The target was an SCP-2 sterol transfer family protein from Pseudomonadota.

Target sequence: MSEFIQKIVTGINGKIDGVDMSKSIALNIKDEGFIIIDDQGARAEEAEADCTISCSAKTFKGLVDGSVNPMTAVMMGKIKIGGDKMVAMNLGKIFG

Starting nanobody, numbered sequentially rather than by an antibody scheme: QVQLVESGGGMVQPGGSLRLSCAASGFTFSDSNFHWVRRAPGKGPEWVSTIAHIAGFTSYADSVEGRFTISRDNAKNTLYLQMNSLKPEDTALYYCAKVSYEDFYTITYYWGQGTQVTVSS

In silico complex, binder last:
Amino acid sequence: MSEFIQKIVTGINGKIDGVDMSKSIALNIKDEGFIIIDDQGARAEEAEADCTISCSAKTFKGLVDGSVNPMTAVMMGKIKIGGDKMVAMNLGKIFG
Amino acid sequence: QVQLVESGGGMVQPGGSLRLSCAASGFTFSDSNFHWVRRAPGKGPEWVSTIAHIAGFTSYADSVEGRFTISRDNAKNTLYLQMNSLKPEDTALYYCAKVSYEDFYTITYYWGQGTQVTVSS
């Protein structure tokens, strides 16, 4: 598990309070690792989820800080969203 | 009401330094992500730097990396841009922007009025 993944898990857990995570989100960050986010919080773990988001570490960093436009990133193939795409809306609440 | 007020601009010689500030109010500063964006005379907006609240990530445009440093003081609700080794091409109106997710797919920007930086002999 990379330091990059550890920082993200810690950051998400610090901001997840009050966010509806009854549907789960999996993050697949290429060359760094996997994160699962559900009603028990975020953890560095590969798991099945209701929504899966896959991208590079560079792209994910830009999603977190808002420097990457998510719609453009999907259109350019920089992120792939699988499963229930509406569940991804809960990440917006976490990212702020 | 989201409010962002930039300050700290001015005239400086090439090689000089300036520190820009962005005073923020009307929202929870510590939960927010911010950009610095500049607009040079006759040019469109150019992204300069970003700071995230999650994981403390920072990023910079290639043109400023190594010379500019973005930082935040959550206790003072203030965003900073330390600009070192300034060049004439850094001359621009500098804006801070709050980046807000309406949902994962929709990002809204809130802008300040800008502060002018002029680098010339």

All structures, and every judgment that binding rose, fell or held steady, came from computation rather than measurement.

## Variant 1: positions 30 and 100

Leucine in place of both Ser30 and Ser100 was predicted to be harmful. The serines had only grazed target Lys15 and Gly96, respectively, yet the variant could not be placed reliably on the target. Those sparse contacts did not explain the result. The starting nanobody remained the template, the design on which further mutations were made.

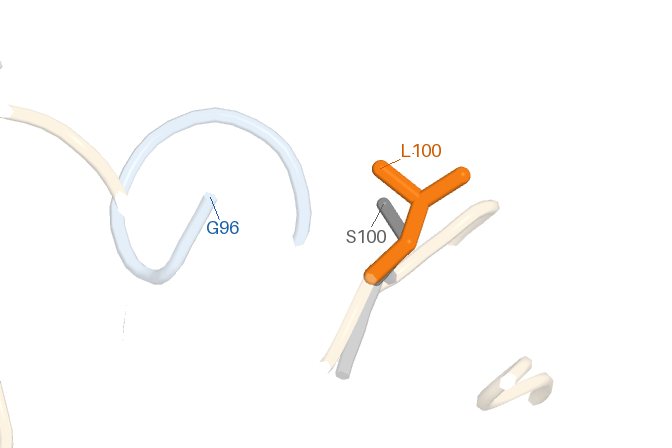
Leucine in place of Ser100 near target Gly96, with the old side chain gray, the new one orange and the target blue. Here and below, any dashes link polar atoms that lie close in one sampled model; some don't hold up in repeat predictions, and the text doesn't count them.

## Variant 2: positions 101 and 107

Asparagine in place of Tyr101, with arginine in place of Ile107, gave a predicted gain. In CDR3, Asn101 traded tyrosine's hydrogen bond to the backbone of target Leu63 for bonds to those of Val64 and Gly96. Arg107 kept isoleucine's packing against target Gly66 and Pro70 while adding hydrogen bonds to the backbones of Leu63, Gly66 and Val68. Both side chains seemed suited to this accessible backbone, and the pair entered the template.

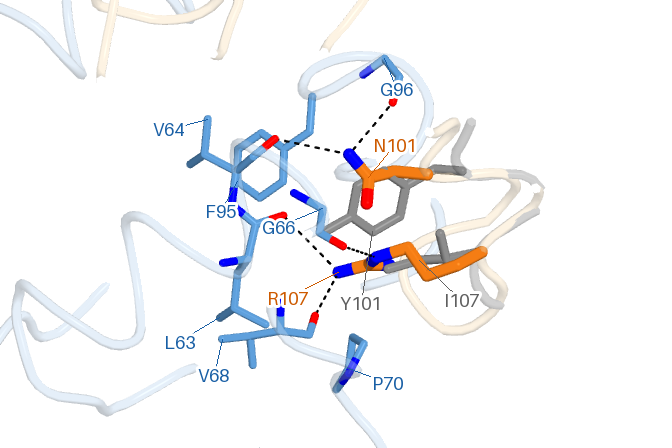
Asparagine in place of Tyr101 and arginine in place of Ile107, with target Leu63, Val64, Gly66, Val68 and Gly96.

## Variant 3: positions 54 and 102

Valine in place of Ile54 and methionine in place of Glu102 produced a predicted loss. Val54 in CDR2 still lay against target Gly11, Val64 and Phe95 and added Ile94, while Met102, like the glutamate, only skimmed the target. Binder Arg107 lost its hydrogen bond to target Leu63, which may have contributed, but neither mutation could be blamed individually.

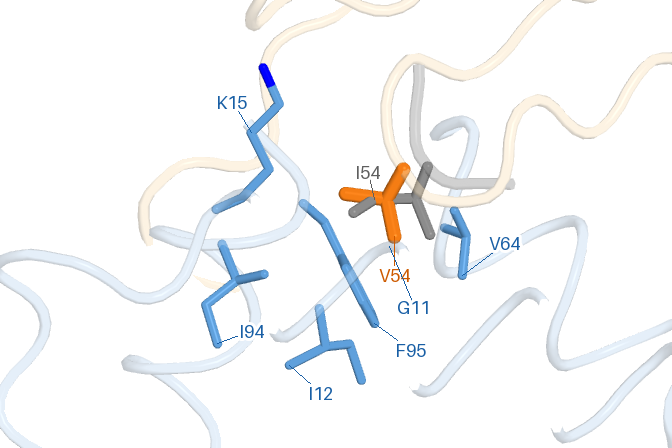
Valine in place of Ile54, among target Gly11, Val64, Ile94 and Phe95.

## Variant 4: positions 35 and 57

With leucine in place of His35 and aspartate in place of Phe57, the predicted loss was large, and no trustworthy complex emerged. His35 had rested against target Ser67, and Phe57 had covered target Phe4, Ile8, Lys61 and Val64. A short, charged side chain probably suited that largely hydrophobic patch poorly, although the leucine may also have mattered.

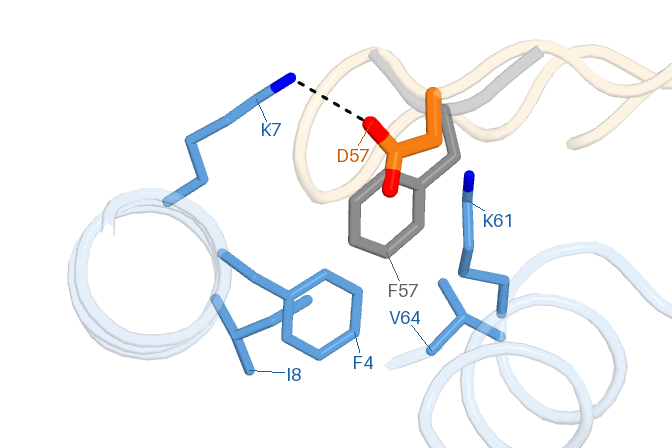
Aspartate in place of Phe57, with target Phe4, Ile8, Lys61 and Val64.

## Variant 5: positions 53 and 103

Asparagine in place of both His53 and Asp103 was predicted to be helpful. Asn53 in CDR2 kept the hydrogen bond to target Phe95's backbone but gave up histidine's bond to Ile94 and its packing against Lys15 and Phe95. Asn103 settled against target Met89, which the aspartate had only brushed, and the backbone of binder Ser30 gained a hydrogen bond to target Lys15. With other contacts also lost, the cause was unclear. Both mutations were carried forward.

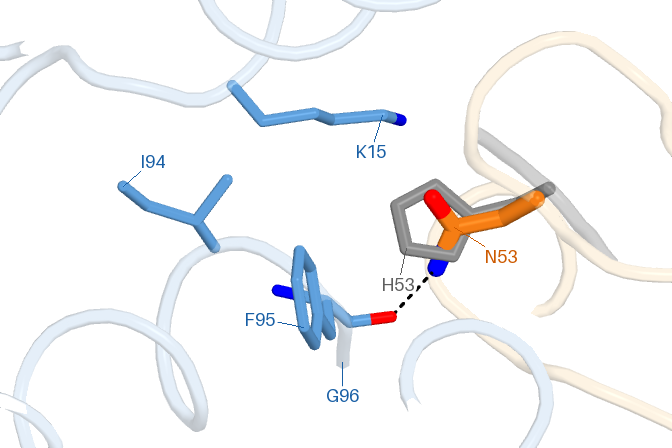
Asparagine in place of His53, beside target Lys15, Ile94 and Phe95.

## Variant 6: positions 59 and 101

Alanine in place of Ser59, combined with glycine in place of Asn101, was predicted to be very harmful. No convincing binding arrangement was found. Ser59 had hardly reached target Asp65, so the likelier cause was removal of the amide that bonded to target Val64 and Gly96, perhaps compounded by glycine loosening the loop.

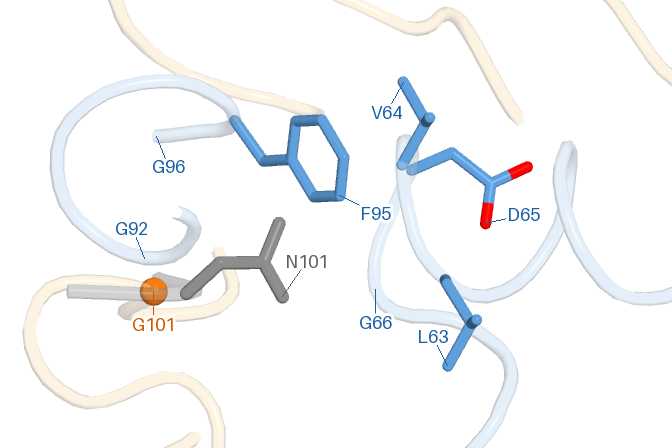
Glycine in place of Asn101, with target Val64, Phe95 and Gly96.

## Variant 7: position 52

Serine in place of Ala52 brought a predicted gain and joined the template. This CDR2 residue sat against target Asp65 both before and after. The new hydrogen bonds appeared elsewhere, from binder His35 to the backbone of target Asp65 and from binder Arg107 to that of target Leu63. A small hydroxyl may have been a better neighbor for the aspartate, letting the loops settle.

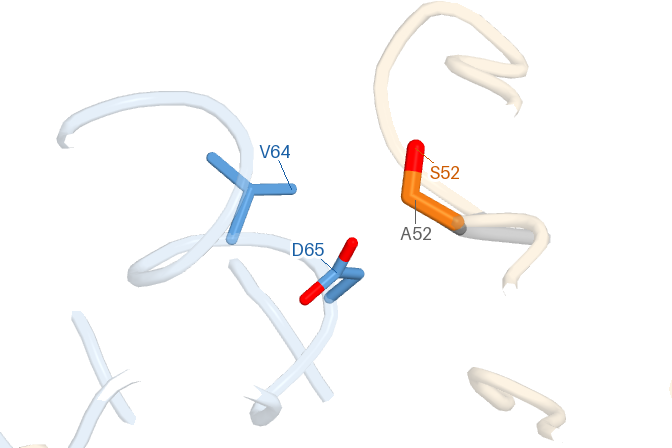
Serine in place of Ala52, next to target Val64 and Asp65.

## Variant 8: positions 57 and 104

Arginine in place of Phe57 and methionine in place of Phe104 led to a large predicted loss, leaving the binder's placement uncertain. Phe57 had contacted target Phe4, Ile8 and Lys61, while Phe104 had occupied a hydrophobic pocket formed by target Ile53, Leu63, Pro70, Ala88, Leu91 and Phe95. Losing either ring could have undermined the packing.

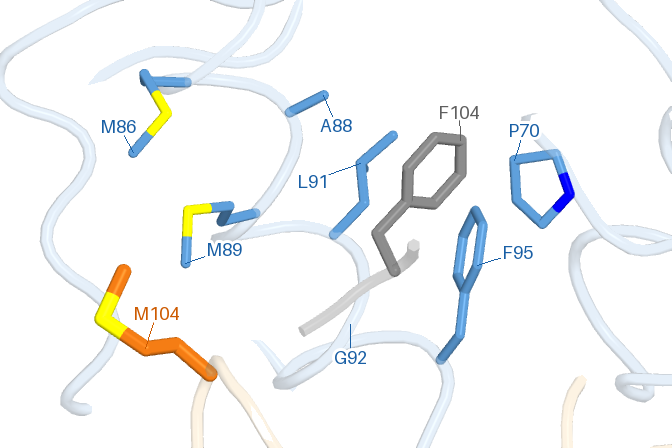
Methionine in place of Phe104, overlaid on the template's pose near target Pro70, Ala88, Leu91 and Phe95.

## Variant 9: positions 33 and 107

Tyrosine in place of Asn33, together with leucine in place of Arg107, was predicted to be strongly harmful and yielded no dependable model. Asn33 in CDR1 had hydrogen-bonded to the backbones of target Val64, Phe95 and Gly96, where a tyrosine was probably too bulky. Leucine's side chain, meanwhile, could supply none of arginine's hydrogen bonds.

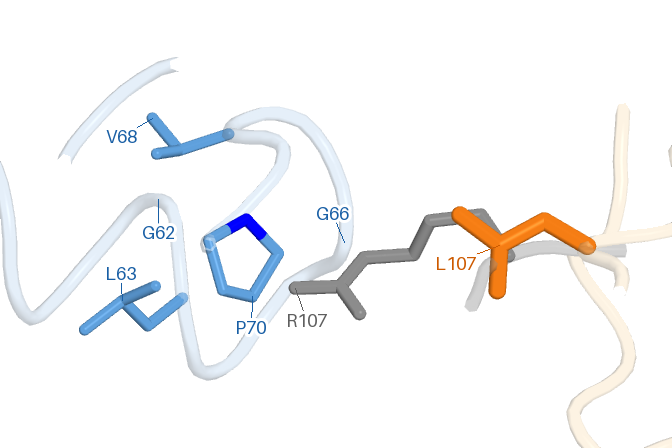
Leucine in place of Arg107, overlaid on the template's pose near target Leu63, Gly66, Val68 and Pro70.

## Variant 10: position 52

Glutamate in place of Ser52 came out as a predicted loss. It added contact with target Val64 and stayed against Asp65, while binder Asn33 lost its hydrogen bond to target Gly96. Unlike alanine or serine, glutamate brought bulk and a negative charge beside the aspartate, which plausibly outweighed the extra packing.

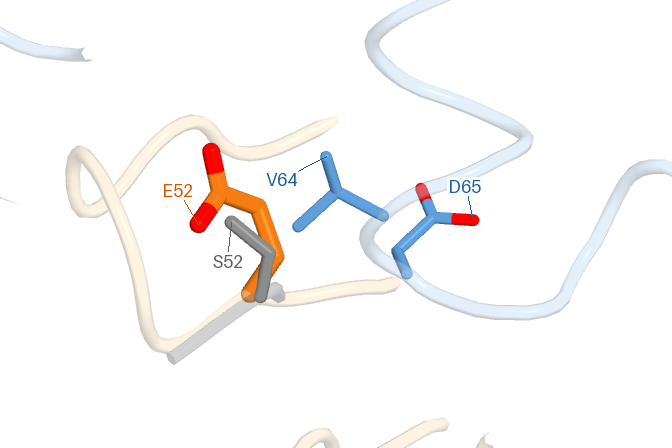
Glutamate in place of Ser52, next to target Val64 and Asp65.

## Variant 11: position 101

Restoring tyrosine in place of Asn101 caused a large predicted loss. The ring touched more of the target, including Gly66 and Gly92, and bonded to Leu63's backbone, but the side-chain hydrogen bonds to Val64 and Gly96 disappeared. Binder Asn33 also lost its bond to target Gly96. This isolated reversal suggested that a well-placed amide mattered more here than broad contact.

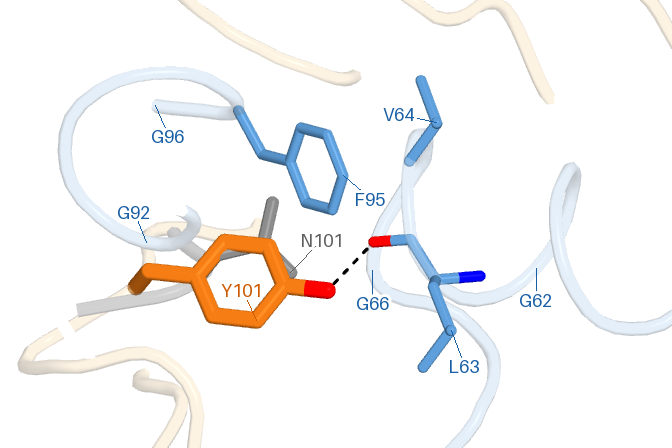
Tyrosine in place of Asn101, among target Leu63, Val64, Gly66, Gly92, Phe95 and Gly96.

## Variant 12: position 104

Asparagine in place of Phe104 was predicted to be very harmful, and the complex could not be modelled with confidence. The ring had nestled among target Ile53, Leu63, Leu91 and their neighbors. A small amide would probably leave that pocket underfilled while burying polar atoms.

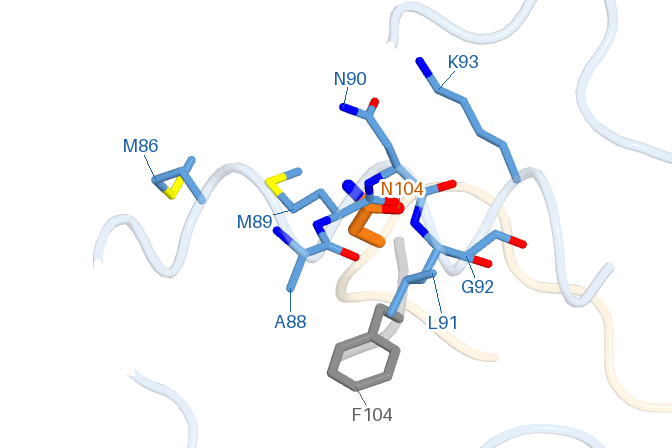
Asparagine in place of Phe104, overlaid on the template's pose near target Ala88, Met89 and Leu91.

## Variant 13: position 105

Phenylalanine in place of Tyr105 resulted in a predicted loss. This CDR3 ring still lay against target Met71, Ile81, Ala88 and Met89, but the hydrogen bond to the backbone of target Lys85 was gone. As no other contact changed, the missing hydroxyl was the likely reason.

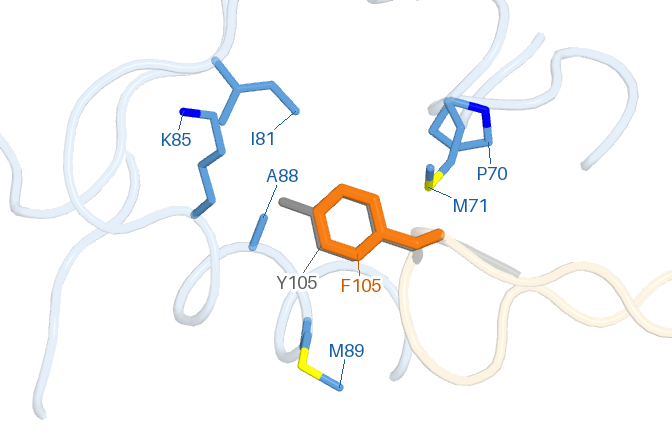
Phenylalanine in place of Tyr105, with target Met71, Ile81, Lys85, Ala88 and Met89.

## Variant 14: position 33

Glutamine in place of Asn33 was predicted to be harmful. It preserved the bonds to target Val64 and Phe95 but lost the bond to Gly96 and the packing against Asp65. Binder His35 also stopped bonding to target Asp65. The amide chemistry was unchanged, so the extra methylene probably spoiled the fit.

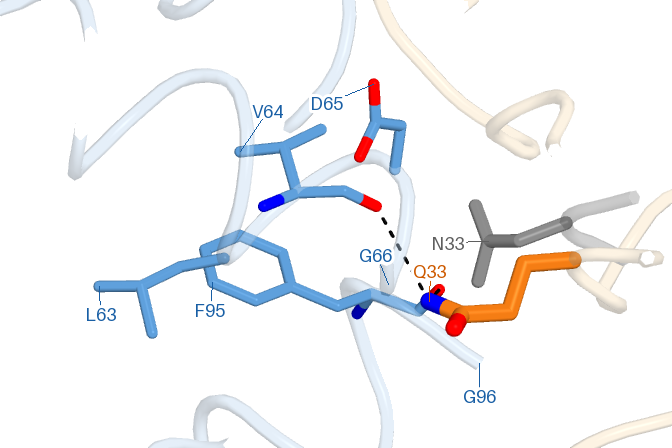
Glutamine in place of Asn33, with target Val64, Asp65, Phe95 and Gly96.

## Variant 15: position 55

For glutamate in place of Ala55, the predicted loss was large. Alanine had sat against target Lys7, whereas glutamate hardly met it and formed no salt bridge despite the opposite charge. Hydrogen bonds from binder His35 to target Asp65 and from binder Asn101 to target Val64 vanished too, suggesting a disturbance that spread beyond CDR2.

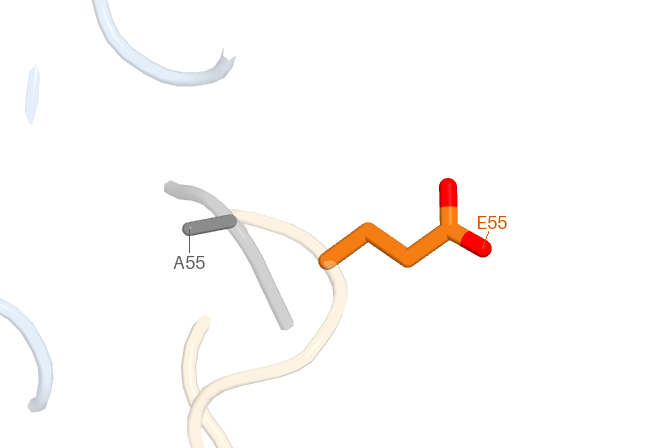
Glutamate in place of Ala55, with the template overlaid on the new pose and no target residue close enough to draw.

## Variant 16: position 104

Methionine in place of Phe104, this time alone, was predicted to be strongly harmful and gave no reliable placement. The damage therefore did not require the arginine paired with it in variant 8. Hydrophobicity alone seemed insufficient for the pocket, which may have needed the shape of a flat, rigid ring.

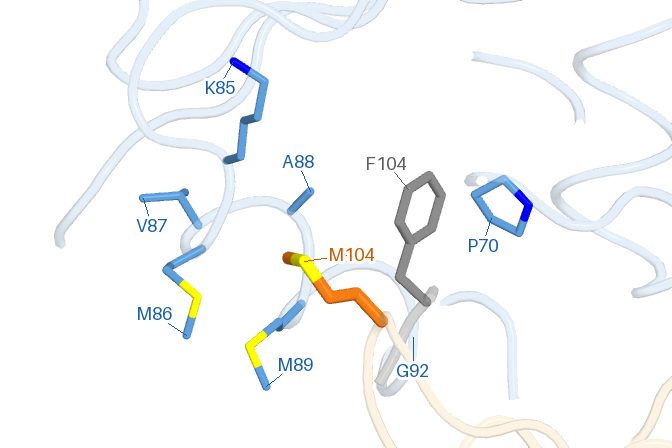
Methionine in place of Phe104, overlaid on the template's pose near target Pro70, Ala88 and Met89.

## Variant 17: positions 101 and 104

Tyrosine in place of both Asn101 and Phe104 gave a large predicted loss, with no credible structure for the complex. A hydroxyl might have fitted poorly in the hydrophobic pocket around Phe104. However, Tyr101 had already been costly alone, so the effect of Tyr104 remained unknown.

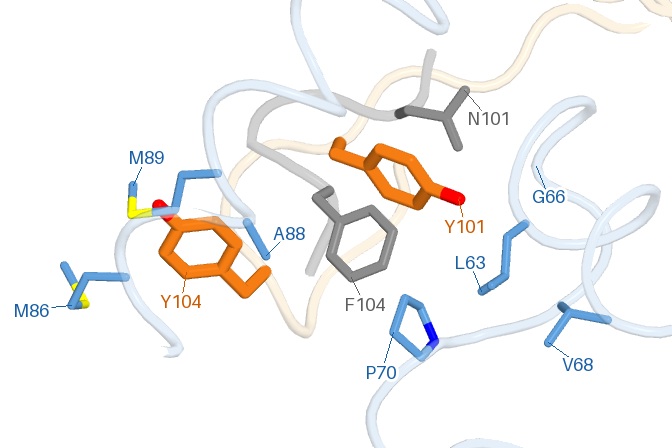
Tyrosine in place of Asn101 and Phe104, overlaid on the template's pose near target Leu63, Gly66, Pro70 and Ala88.

## Variant 18: position 105

Valine in place of Tyr105 was predicted to be very harmful, and its binding geometry stayed unresolved. Valine lacked the hydroxyl that bonded to target Lys85 and was probably too short to span target Met71, Ile81, Ala88 and Met89. Phenylalanine's milder result suggested that the ring had value of its own.

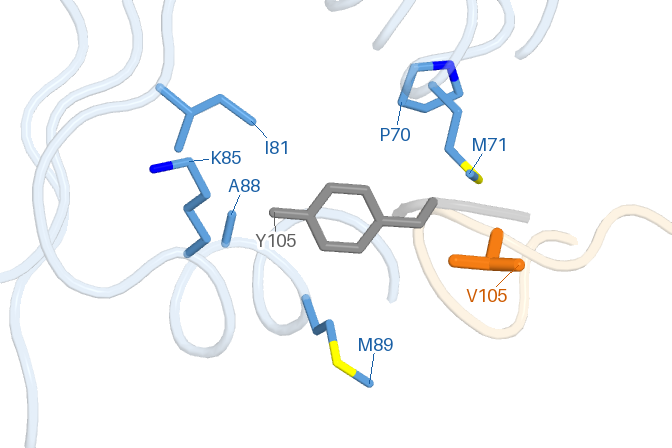
Valine in place of Tyr105, with target Met71, Ile81, Lys85, Ala88 and Met89.

## Variant 19: position 104

Threonine in place of Phe104 produced a large predicted loss and no well-defined complex. Short, branched and partly polar, it presumably could not reproduce the ring's reach to target Ile53, Leu63 and Leu91.

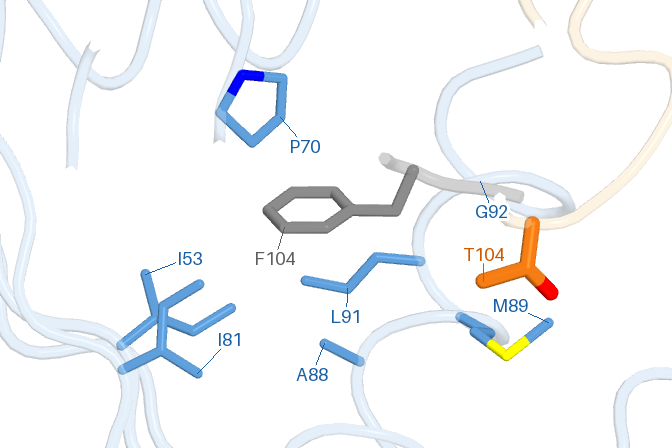
Threonine in place of Phe104, overlaid on the template's pose near target Ile53, Pro70, Ala88 and Leu91.

## The resulting design

The best design was variant 7, a large predicted gain over the starting nanobody. It carried serine in place of Ala52, asparagine in place of His53, Tyr101 and Asp103, and arginine in place of Ile107.

Final sequence: QVQLVESGGGMVQPGGSLRLSCAASGFTFSDSNFHWVRRAPGKGPEWVSTISNIAGFTSYADSVEGRFTISRDNAKNTLYLQMNSLKPEDTALYYCAKVSNENFYTRTYYWGQGTQVTVSS

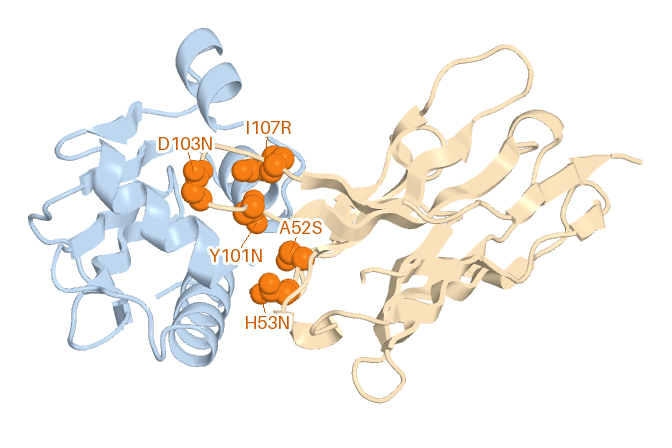
The final complex, with the target pale blue, the binder pale orange and the mutated side chains as orange spheres.

The predictions favored aromatic side chains on the target's hydrophobic surfaces. Binder Phe104 filled the pocket around target Leu63 and Leu91, and binder Tyr105 appeared to need both its ring and its hydroxyl. Binder Phe57 covered target Phe4 and Ile8, though it was only changed alongside other mutations.

They also favored hydrogen-bond donors facing the target's backbone around Leu63 to Val68 and at Phe95 and Gly96. Asparagine was preferred at binder positions 33 and 101, with a small serine at 52 beside target Asp65. Binder Arg107, Asn53 and Asn103 belonged to helpful pairs, but their individual contributions were not established.

The changes to avoid, by these predictions, were nonaromatic residues at binder positions 104 and 105, glutamate at 52 or 55, and larger side chains at 33 or 101, even where they added contact.